The binder covered a mixed surface on a bacterial DUF488 domain-containing protein: two helical stretches that carried both acidic and hydrophobic side chains, bordered by loops and a short helical turn. It was a 79-residue minibinder, and it met this surface with its first two helices. All structures and changes in binding described here came from computation, with nothing measured at the bench.

Target sequence: MDLFTIGFTQTSAEEFFESLKKNHIKTLIDVRLNNSSQLAGYAKKNDLKYFLKALCDIHYVHILDLAPTKEMLDQFKKQKNMSWIEYEQSYLNLIDNRKIEKKLSPELFENGCLLCSEKKPHHCHRRVLAEYLNEKWGDIRIKHL

Starting binder sequence: NKKEEAIEKIIARHIRYMISDLRFLRRLGAPEEAYERLLRGAFDEFIEEMLENGLMDDEDEIKKIFLKMLLYVLKVVFN

Predicted complex (target, then binder):
């Protein structure tokens, strides 16, 4: 199955929604801890859900079990006292302990797209999550938009 | 200076995005609500970016700059 990821930082609404439409995304899966306070106006919860339906006919879900904790985010981004490698391992431990691969159905992720704020996936939990799901379920083609 | 250069780059990017996004909505035949949400979001984003980066501290002046940007954008898209 195809699983996509996308970020919105410094991305126009046209670029963002056209990318989702072009790739036939069925469900945008928001894995942010906070979806109401961000720099891209179109990515605020109520507006994002509206645009996805009105412009793209894409279903929106926000899954807090897939988000990092506030503590992890603060240590990594604000306090800068956690390296990327430490953050990545902490996130892997978190989702493994939450048993997300047993709680969630693979069908939710089929032509799904994981959303977080970062422009590039390499230092973002959305990439780590996609790779974790492929390790657990297998047969996932990961595509970063 | 670097502060003025940063302001100019942010303004240019927001203008580029608003032009692109309004043309996108027009191309789709989007309803008035989509335009309202897009423009309100663009306004909020610009204000927050200017304040959070410490580039300006006068919110009323930032709003005046945005209004000038919007008037220009509307001329480009709908003229």
């Amino acid at each position: 199955m195809d699983l996509f990821t996308i970020g919105f930082t410094q991305t126009s609404a046209e670029e963002f929604f056209e990318s989702l439409k072009k790739n036939h995304i069925k469900t945008l899966i928001d894995v942010r801890l906070n979806n109401s306070s961000q720099l891209a106006g179109y990515a605020k919860k109520n507006d994002l859900k509206y645009f996805l339906k009105a412009l793209c006919d894409i279903h929106y879900v926000h899954i807090l079990d897939l988000a990092p904790t506030k503590e992890m985010l603060d240590q990594f981004k604000k306090q800068k006292n956690m390296s990327w490698i430490e953050y990545e391992q902490s996130y892997l431990n978190l989702i493994d302990n939450r048993k997300i691969e047993k709680k969630l159905s693979p069908e939710l992720f089929e032509n799904g797209c994981l959303l977080c704020s970062e422009k590039k996936p390499h230092h973002c939990h959305r990439r780590v999550l996609a790779e974790y799901l492929n390790e657990k379920w297998g047969d996932i083609r990961i595509k970063h938009l | 200076n670097k502060k003025e250069e940063a302001i100019e780059k942010i303004i240019a990017r927001h203008i580029r995005y608003m032009i692109s996004d309004l043309r996108f909505l027009r191309r789709l035949g989007a309803p008035e609500e989509a335009y309202e949400r897009l423009l309100r979001g663009a306004f909020d984003e610009f204000i927050e970016e200017m304040l959070e980066n410490g580039l300006m501290d006068d919110e009323d002046e930032i709003k005046k700059i945005f209004l000038k940007m919007l008037l220009y954008v509307l001329k480009v898209v709908f003229n």

At the start, binder helix 1 ran along target Q10 to E18 and reached target L55. Binder helix 2 lay against target L39, K44, D47, Y50 and F51. Each mutant was built from the current lead, the best design up to that point, and compared with it.

## Mutant 1: S20K

Honestly, the S20K mutant looked like an improvement in predicted binding. On binder helix 1, S20 had made a hydrogen bond to target E14, whereas the longer lysine formed a salt bridge with target E15. A positive charge probably suited this acidic stretch. The mutant became the current lead.

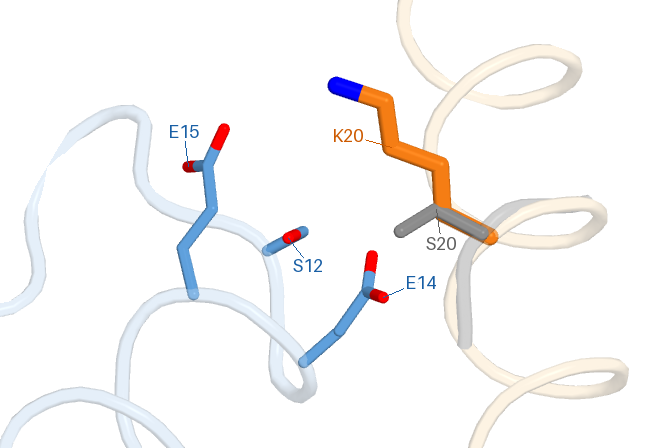
S20K, with the old side chain in gray, the new one in orange, and target S12, E14 and E15 in blue. Dashes in these pictures mark polar contacts in a single prediction; the text follows the consensus of the predictions, so the two can differ.

## Mutant 2: L25I and L28R

The computed binding call for L25I with L28R was a large loss. Both helix 1 leucines had rested on target L55, and I25 still did. R28 instead made a salt bridge with target E18, but also lay against the like charge of target K21. Binder Y17 lost its contacts with target Q10 and T11. Repulsion and lost packing may both have contributed, and neither replacement was kept.

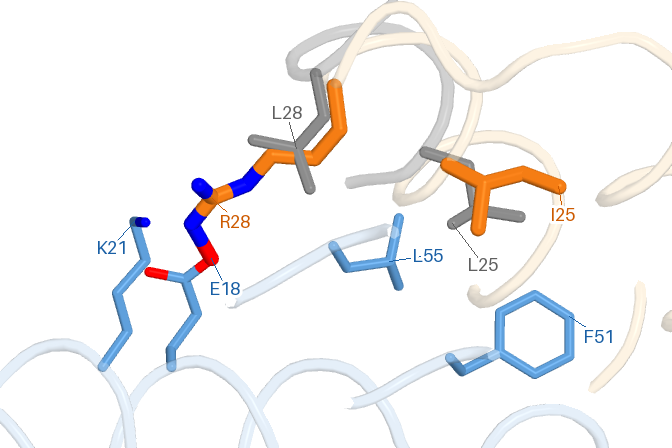
L28R and L25I beside target E18, K21, F51 and L55.

## Mutant 3: E33S and E45A

Change: E33S with E45A. Predicted effect on the binder's hold: much looser. On helix 2, E33 had leaned on target Y50, while E45 had touched target L39 and A40 and hydrogen-bonded to the backbone of target G41. The mutant could not be placed reliably on the target. Shortening both side chains may have removed support at two separate points along the helix, and the current lead stood.

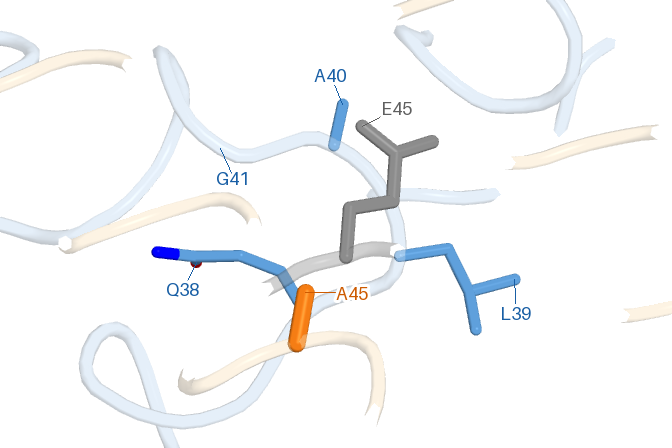
E45A with target Q38, L39, A40 and G41.

## Mutant 4: Y17D and R27D

Y17D with R27D was strongly unfavorable for predicted binding. Binder Y17 had covered the target loop from Q10 to S12, and binder R27 had formed salt bridges with target E14 and E18. No dependable bound structure emerged. The pair put two new negative charges on a helix facing an acidic patch, so repulsion was a plausible cause. Both replacements were dropped.

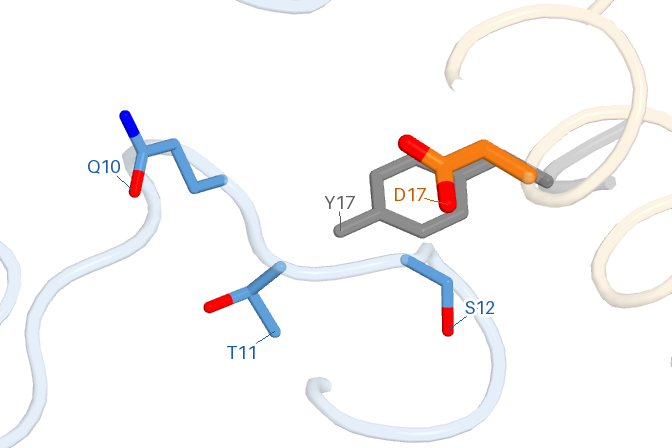
Y17D at the target loop of Q10, T11 and S12.

## Mutant 5: Y17H and G41I

As for Y17H with G41I, this binder was predicted to hold the target more loosely. The smaller H17 reached only target S12, giving up Q10 and T11. On helix 2, where glycine had hardly made contact, I41 pressed against target G41, Y42, D47 and F51. Binder R40 gained a salt bridge with target D47, while binder D44 lost one with target K44. The added contacts apparently did not offset the losses, and the mutant was set aside.

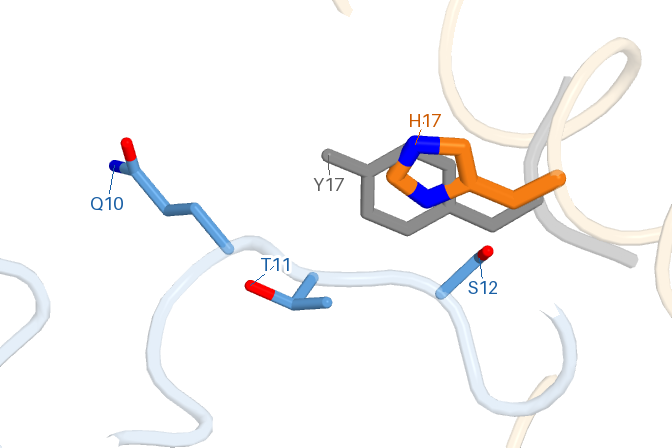
Y17H next to target Q10, T11 and S12.

## Mutant 6: F24L and E33F

Frankly, the F24L and E33F mutant looked like a long step backward in the prediction. Binder F24 had spanned target E14, F17 and E18, and binder E33 had lain against target Y50. The mutant's placement was too uncertain to show new contacts, so the loss could not be traced to either site. The current lead was unchanged.

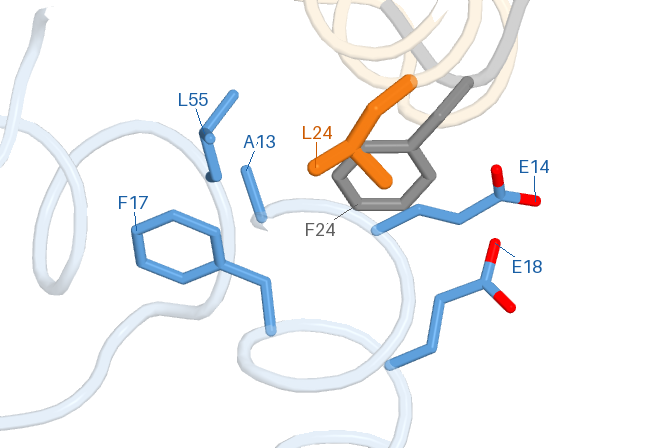
F24L among target A13, E14, F17, E18 and L55.

## Mutant 7: Y17F and F24M

For Y17F with F24M, the predicted binding call was a gain. Binder F17 lost the tyrosine's hydrogen bond to the backbone of target Q10 but still covered Q10 to S12, suggesting that the ring mattered more than the hydroxyl. The flexible M24 settled against target A13, E14 and F17.

Elsewhere, binder R13 reached target Q10 and binder L38 reached target F51, although binder R27 lost its salt bridge with target E14. Neither replacement could be credited alone, and both went forward in the current lead.

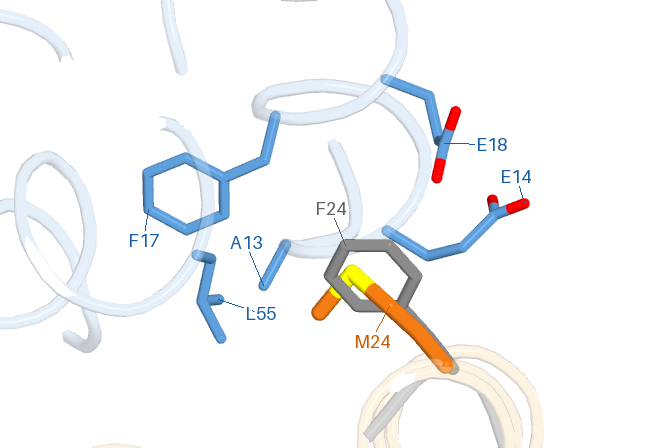
F24M with target A13, E14, F17, E18 and L55.

## Mutant 8: F17L and E45R

Change: F17L with E45R. Modelled effect on the binder's grip: far looser. Binder L17 touched only S12 of the target loop. Binder E45 had sat against target G41, but R45 merely grazed target Q10, T11, L39 and Y42. The backbone hydrogen bond from binder A34 to target Y50 also disappeared. Poorer packing at both sites seemed a likely cause, and the pair was discarded.

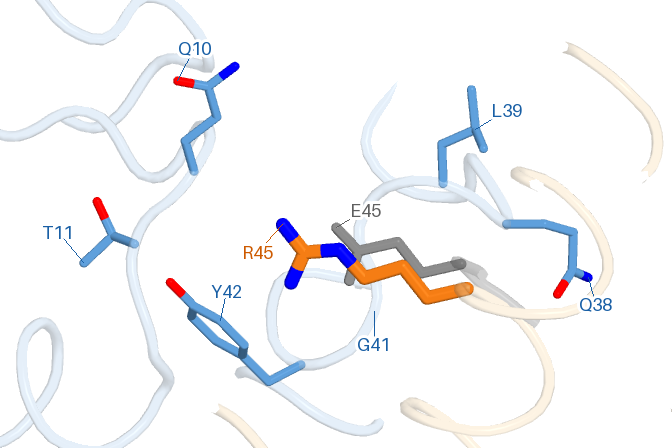
E45R near target Q10, T11, Q38, L39, G41 and Y42.

## Mutant 9: L28F and G41K

L28F with G41K was computed to be highly unfavorable for binding. Binder L28 had contacted target L55, and binder G41 had just brushed the target's own G41. Both replacements added bulk and may have crowded the interface, but there was no trustworthy complex to check this against. Neither was retained.

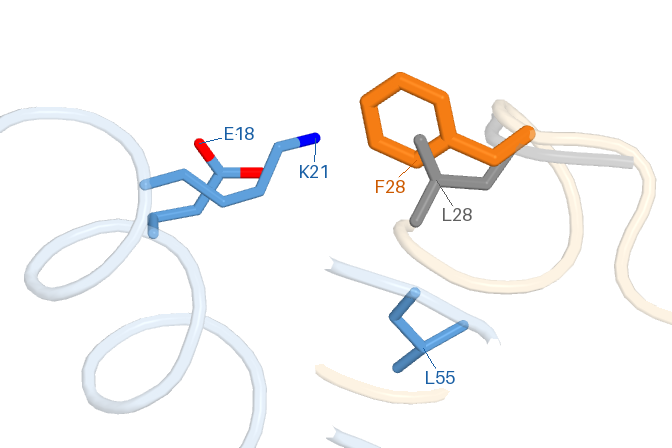
L28F laid onto the earlier design's pose, with target E18, K21 and L55.

## Mutant 10: D44E and E45M

Regarding D44E with E45M, the binder was expected to bind more tightly. On helix 2, E44 kept the aspartate's contact with target Q38 and, one carbon longer, made a salt bridge with target K44. M45 kept the contact with target G41 and added L39, a natural partner for a nonpolar side chain. Binder R40 also gained a salt bridge with target D47. Both replacements entered the current lead.

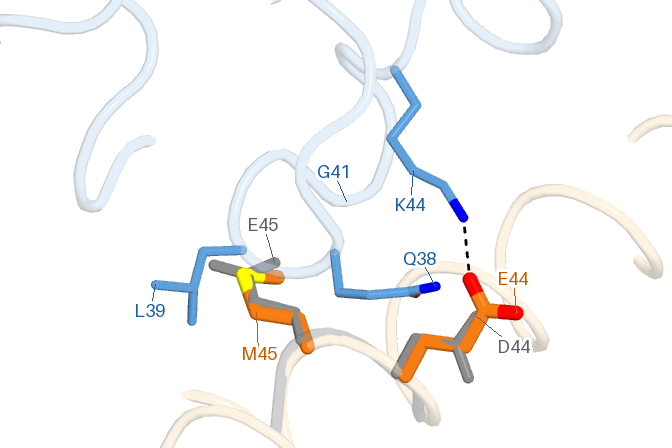
E45M and D44E beside target Q38, L39, G41 and K44.

## Mutant 11: A30K and R37Y

Honestly, the A30K and R37Y mutant looked like a major setback for predicted binding. In a binder loop, A30 had made no lasting contact, whereas K30 hydrogen-bonded to the backbone of target A54 and touched target L55. On helix 2, Y37 lay against target D47, Y50 and F51 as arginine had, but lacked its salt bridge with D47. The missing charge may have outweighed the new loop contacts. The current lead stayed.

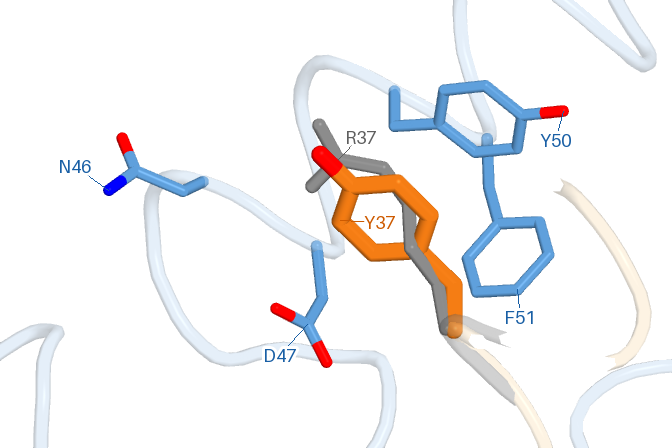
R37Y with target N46, D47, Y50 and F51.

## Mutant 12: D21Q

The computed binding call for D21Q was a heavy loss. Binder D21 had nestled against target S12 and A13 and hydrogen-bonded to the backbone of target A13 and E14. Aspartate suits the exposed backbone NH groups at the start of a helix, and the longer, neutral glutamine probably could not reproduce that fit. The mutant had no reliable bound arrangement, and D21 was kept.

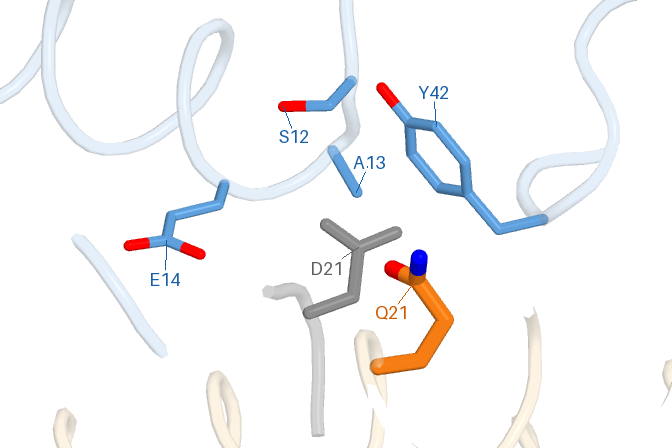
D21Q near target S12, A13, E14 and Y42.

## Mutant 13: R40P and M45S

Change: R40P with M45S. Expected effect on the binder's hold: looser. Binder P40 lost the salt bridge with target D47 and found no steady partner. Binder S45 traded packing against target L39 and G41 for a hydrogen bond to the L39 backbone. Proline may also have strained helix 2, and a new hydrogen bond from binder R37 to the backbone of target N46 apparently did not compensate. The pair was dropped.

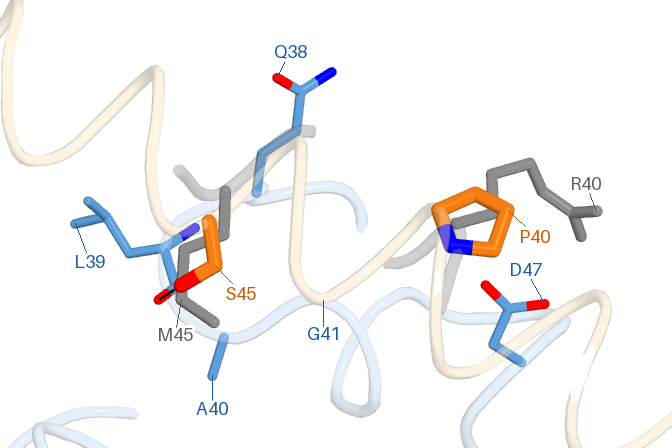
M45S and R40P with target Q38, L39, A40, G41 and D47.

## Mutant 14: R37E

R37E was very unfavorable for modelled binding. Binder R37 had paired with target D47 while lying against the rings of target Y50 and F51. Glutamate would have set one negative charge against another, a likely explanation, although the mutant could not be positioned with confidence. Arginine remained in the current lead.

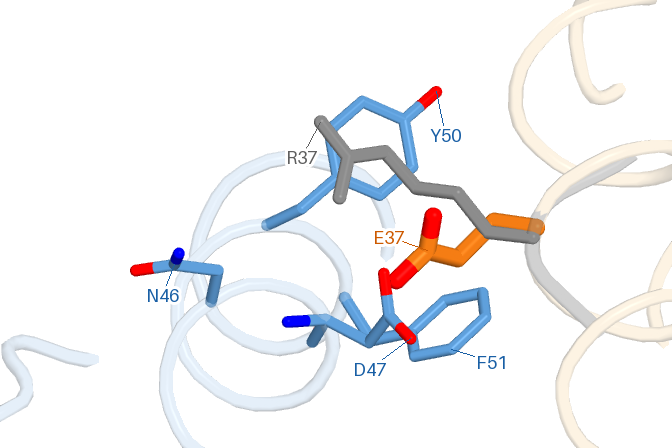
R37E laid onto the earlier design's pose, with target N46, D47, Y50 and F51.

## Mutant 15: L28F and R37Y

As for L28F with R37Y, the binder was predicted to bind far more loosely. Binder L28 by now only skimmed target K21 and L55, while F28 packed against both and against target F17 and E18. However, binder Y37 lost target D47 entirely, and binder F17 came away from target Q10 to S12. The extra packing seemed to be worth less than those contacts, and neither replacement went forward.

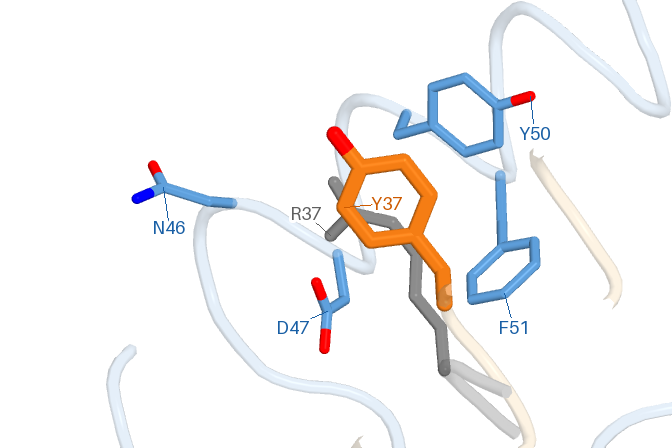
R37Y beside target N46, D47, Y50 and F51.

## Mutant 16: R37Q and M45F

Frankly, the R37Q and M45F mutant looked like a big step backward in computed binding. Binder Q37 stayed against target Y50 and F51 but lost D47, as did binder R40. Binder F45 spread across target Q38 to G41, a wider area than methionine had covered. Leaving target D47 without either arginine was a plausible cause, though the bulk of F45 could not be ruled out. The current lead held.

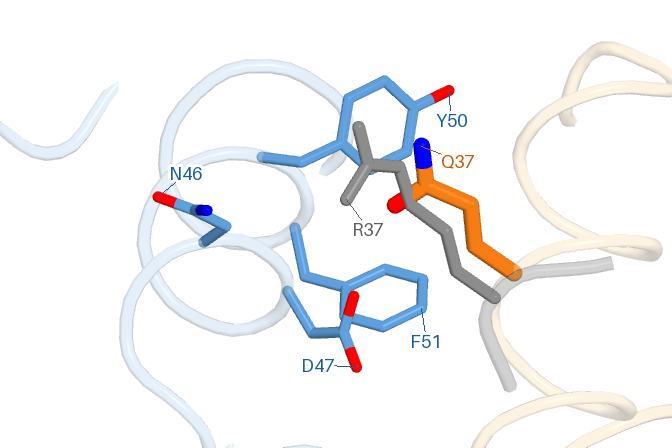
R37Q among target N46, D47, Y50 and F51.

## Mutant 17: F17I and E33F

The predicted binding call for F17I with E33F was a steep loss. Binder F17 had covered target Q10 to S12, and binder E33 had touched target Y50. No credible complex was obtained. Branched isoleucine may have been a poor substitute for a flat ring, but E33F had also been part of an earlier large loss. Both were rejected.

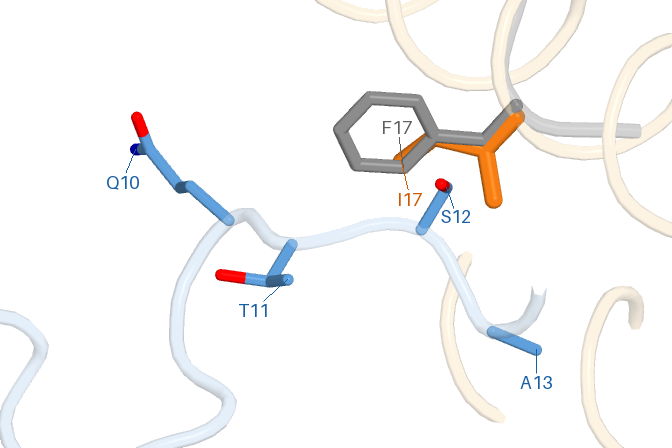
F17I laid onto the earlier design's pose, with target Q10, T11, S12 and A13.

## Mutant 18: E44K

Change: E44K. Predicted effect on the binder's hold: neither clearly tighter nor looser. The new lysine still touched target Q38, but faced target K44 with a like charge where there had been a salt bridge. Binder R40 also lost its bridge with target D47. The contacts did not explain such tolerance, though both bridges may simply have contributed little. The current lead kept E44.

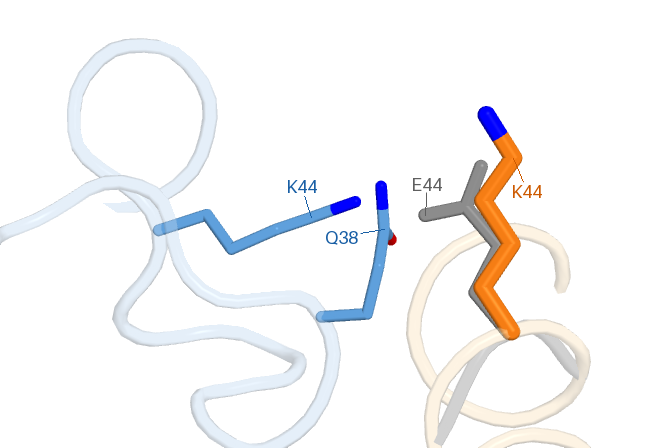
Binder replacement E44K with target Q38 and K44.

## The final design

The best design was mutant 10, which carried Y17F, S20K, F24M, D44E and E45M. Its predicted binding was far better than that of the starting design, and its interface was modelled with confidence.

Final binder sequence: NKKEEAIEKIIARHIRFMIKDLRMLRRLGAPEEAYERLLRGAFEMFIEEMLENGLMDDEDEIKKIFLKMLLYVLKVVFN

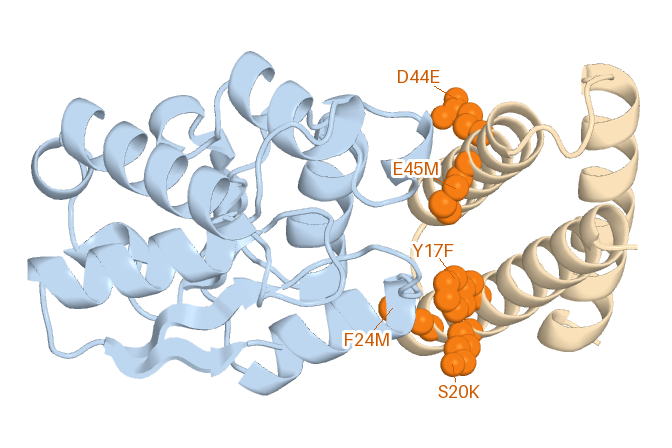
The whole final complex, with the target in pale blue, the binder in pale orange, and side chains that differ from the start as orange spheres.

## What this target wanted from a binder

The predictions most clearly favored binder D21 and R37, where single replacements caused large losses. Position 21 appeared to need a short acidic side chain against the backbone of target A13 and E14. Position 37 appeared to need a long, positive one that paired with target D47 while lying on Y50 and F51. Every mutant with glutamate, glutamine or tyrosine there fared far worse.

Evidence for the packing positions came from paired replacements and was less certain. The predictions favored a six-membered aromatic ring at binder position 17, over target Q10 to S12, and flexible methionines at binder positions 24 and 45, against target A13 and L39 respectively. They also favored leaving binder L25, L28, E33 and G41 alone. Lysine at binder position 20 helped by itself, although its salt bridge was not among the final contacts, and position 44 accepted either charge.

The changes to avoid, as far as the predictions went, were disturbing binder D21 or R37, adding negative charge opposite the target's acidic residues, and adding bulk at binder positions 28 or 41. New packing did not pay off in any mutant that also gave up the R37 salt bridge or the ring's coverage of the target loop.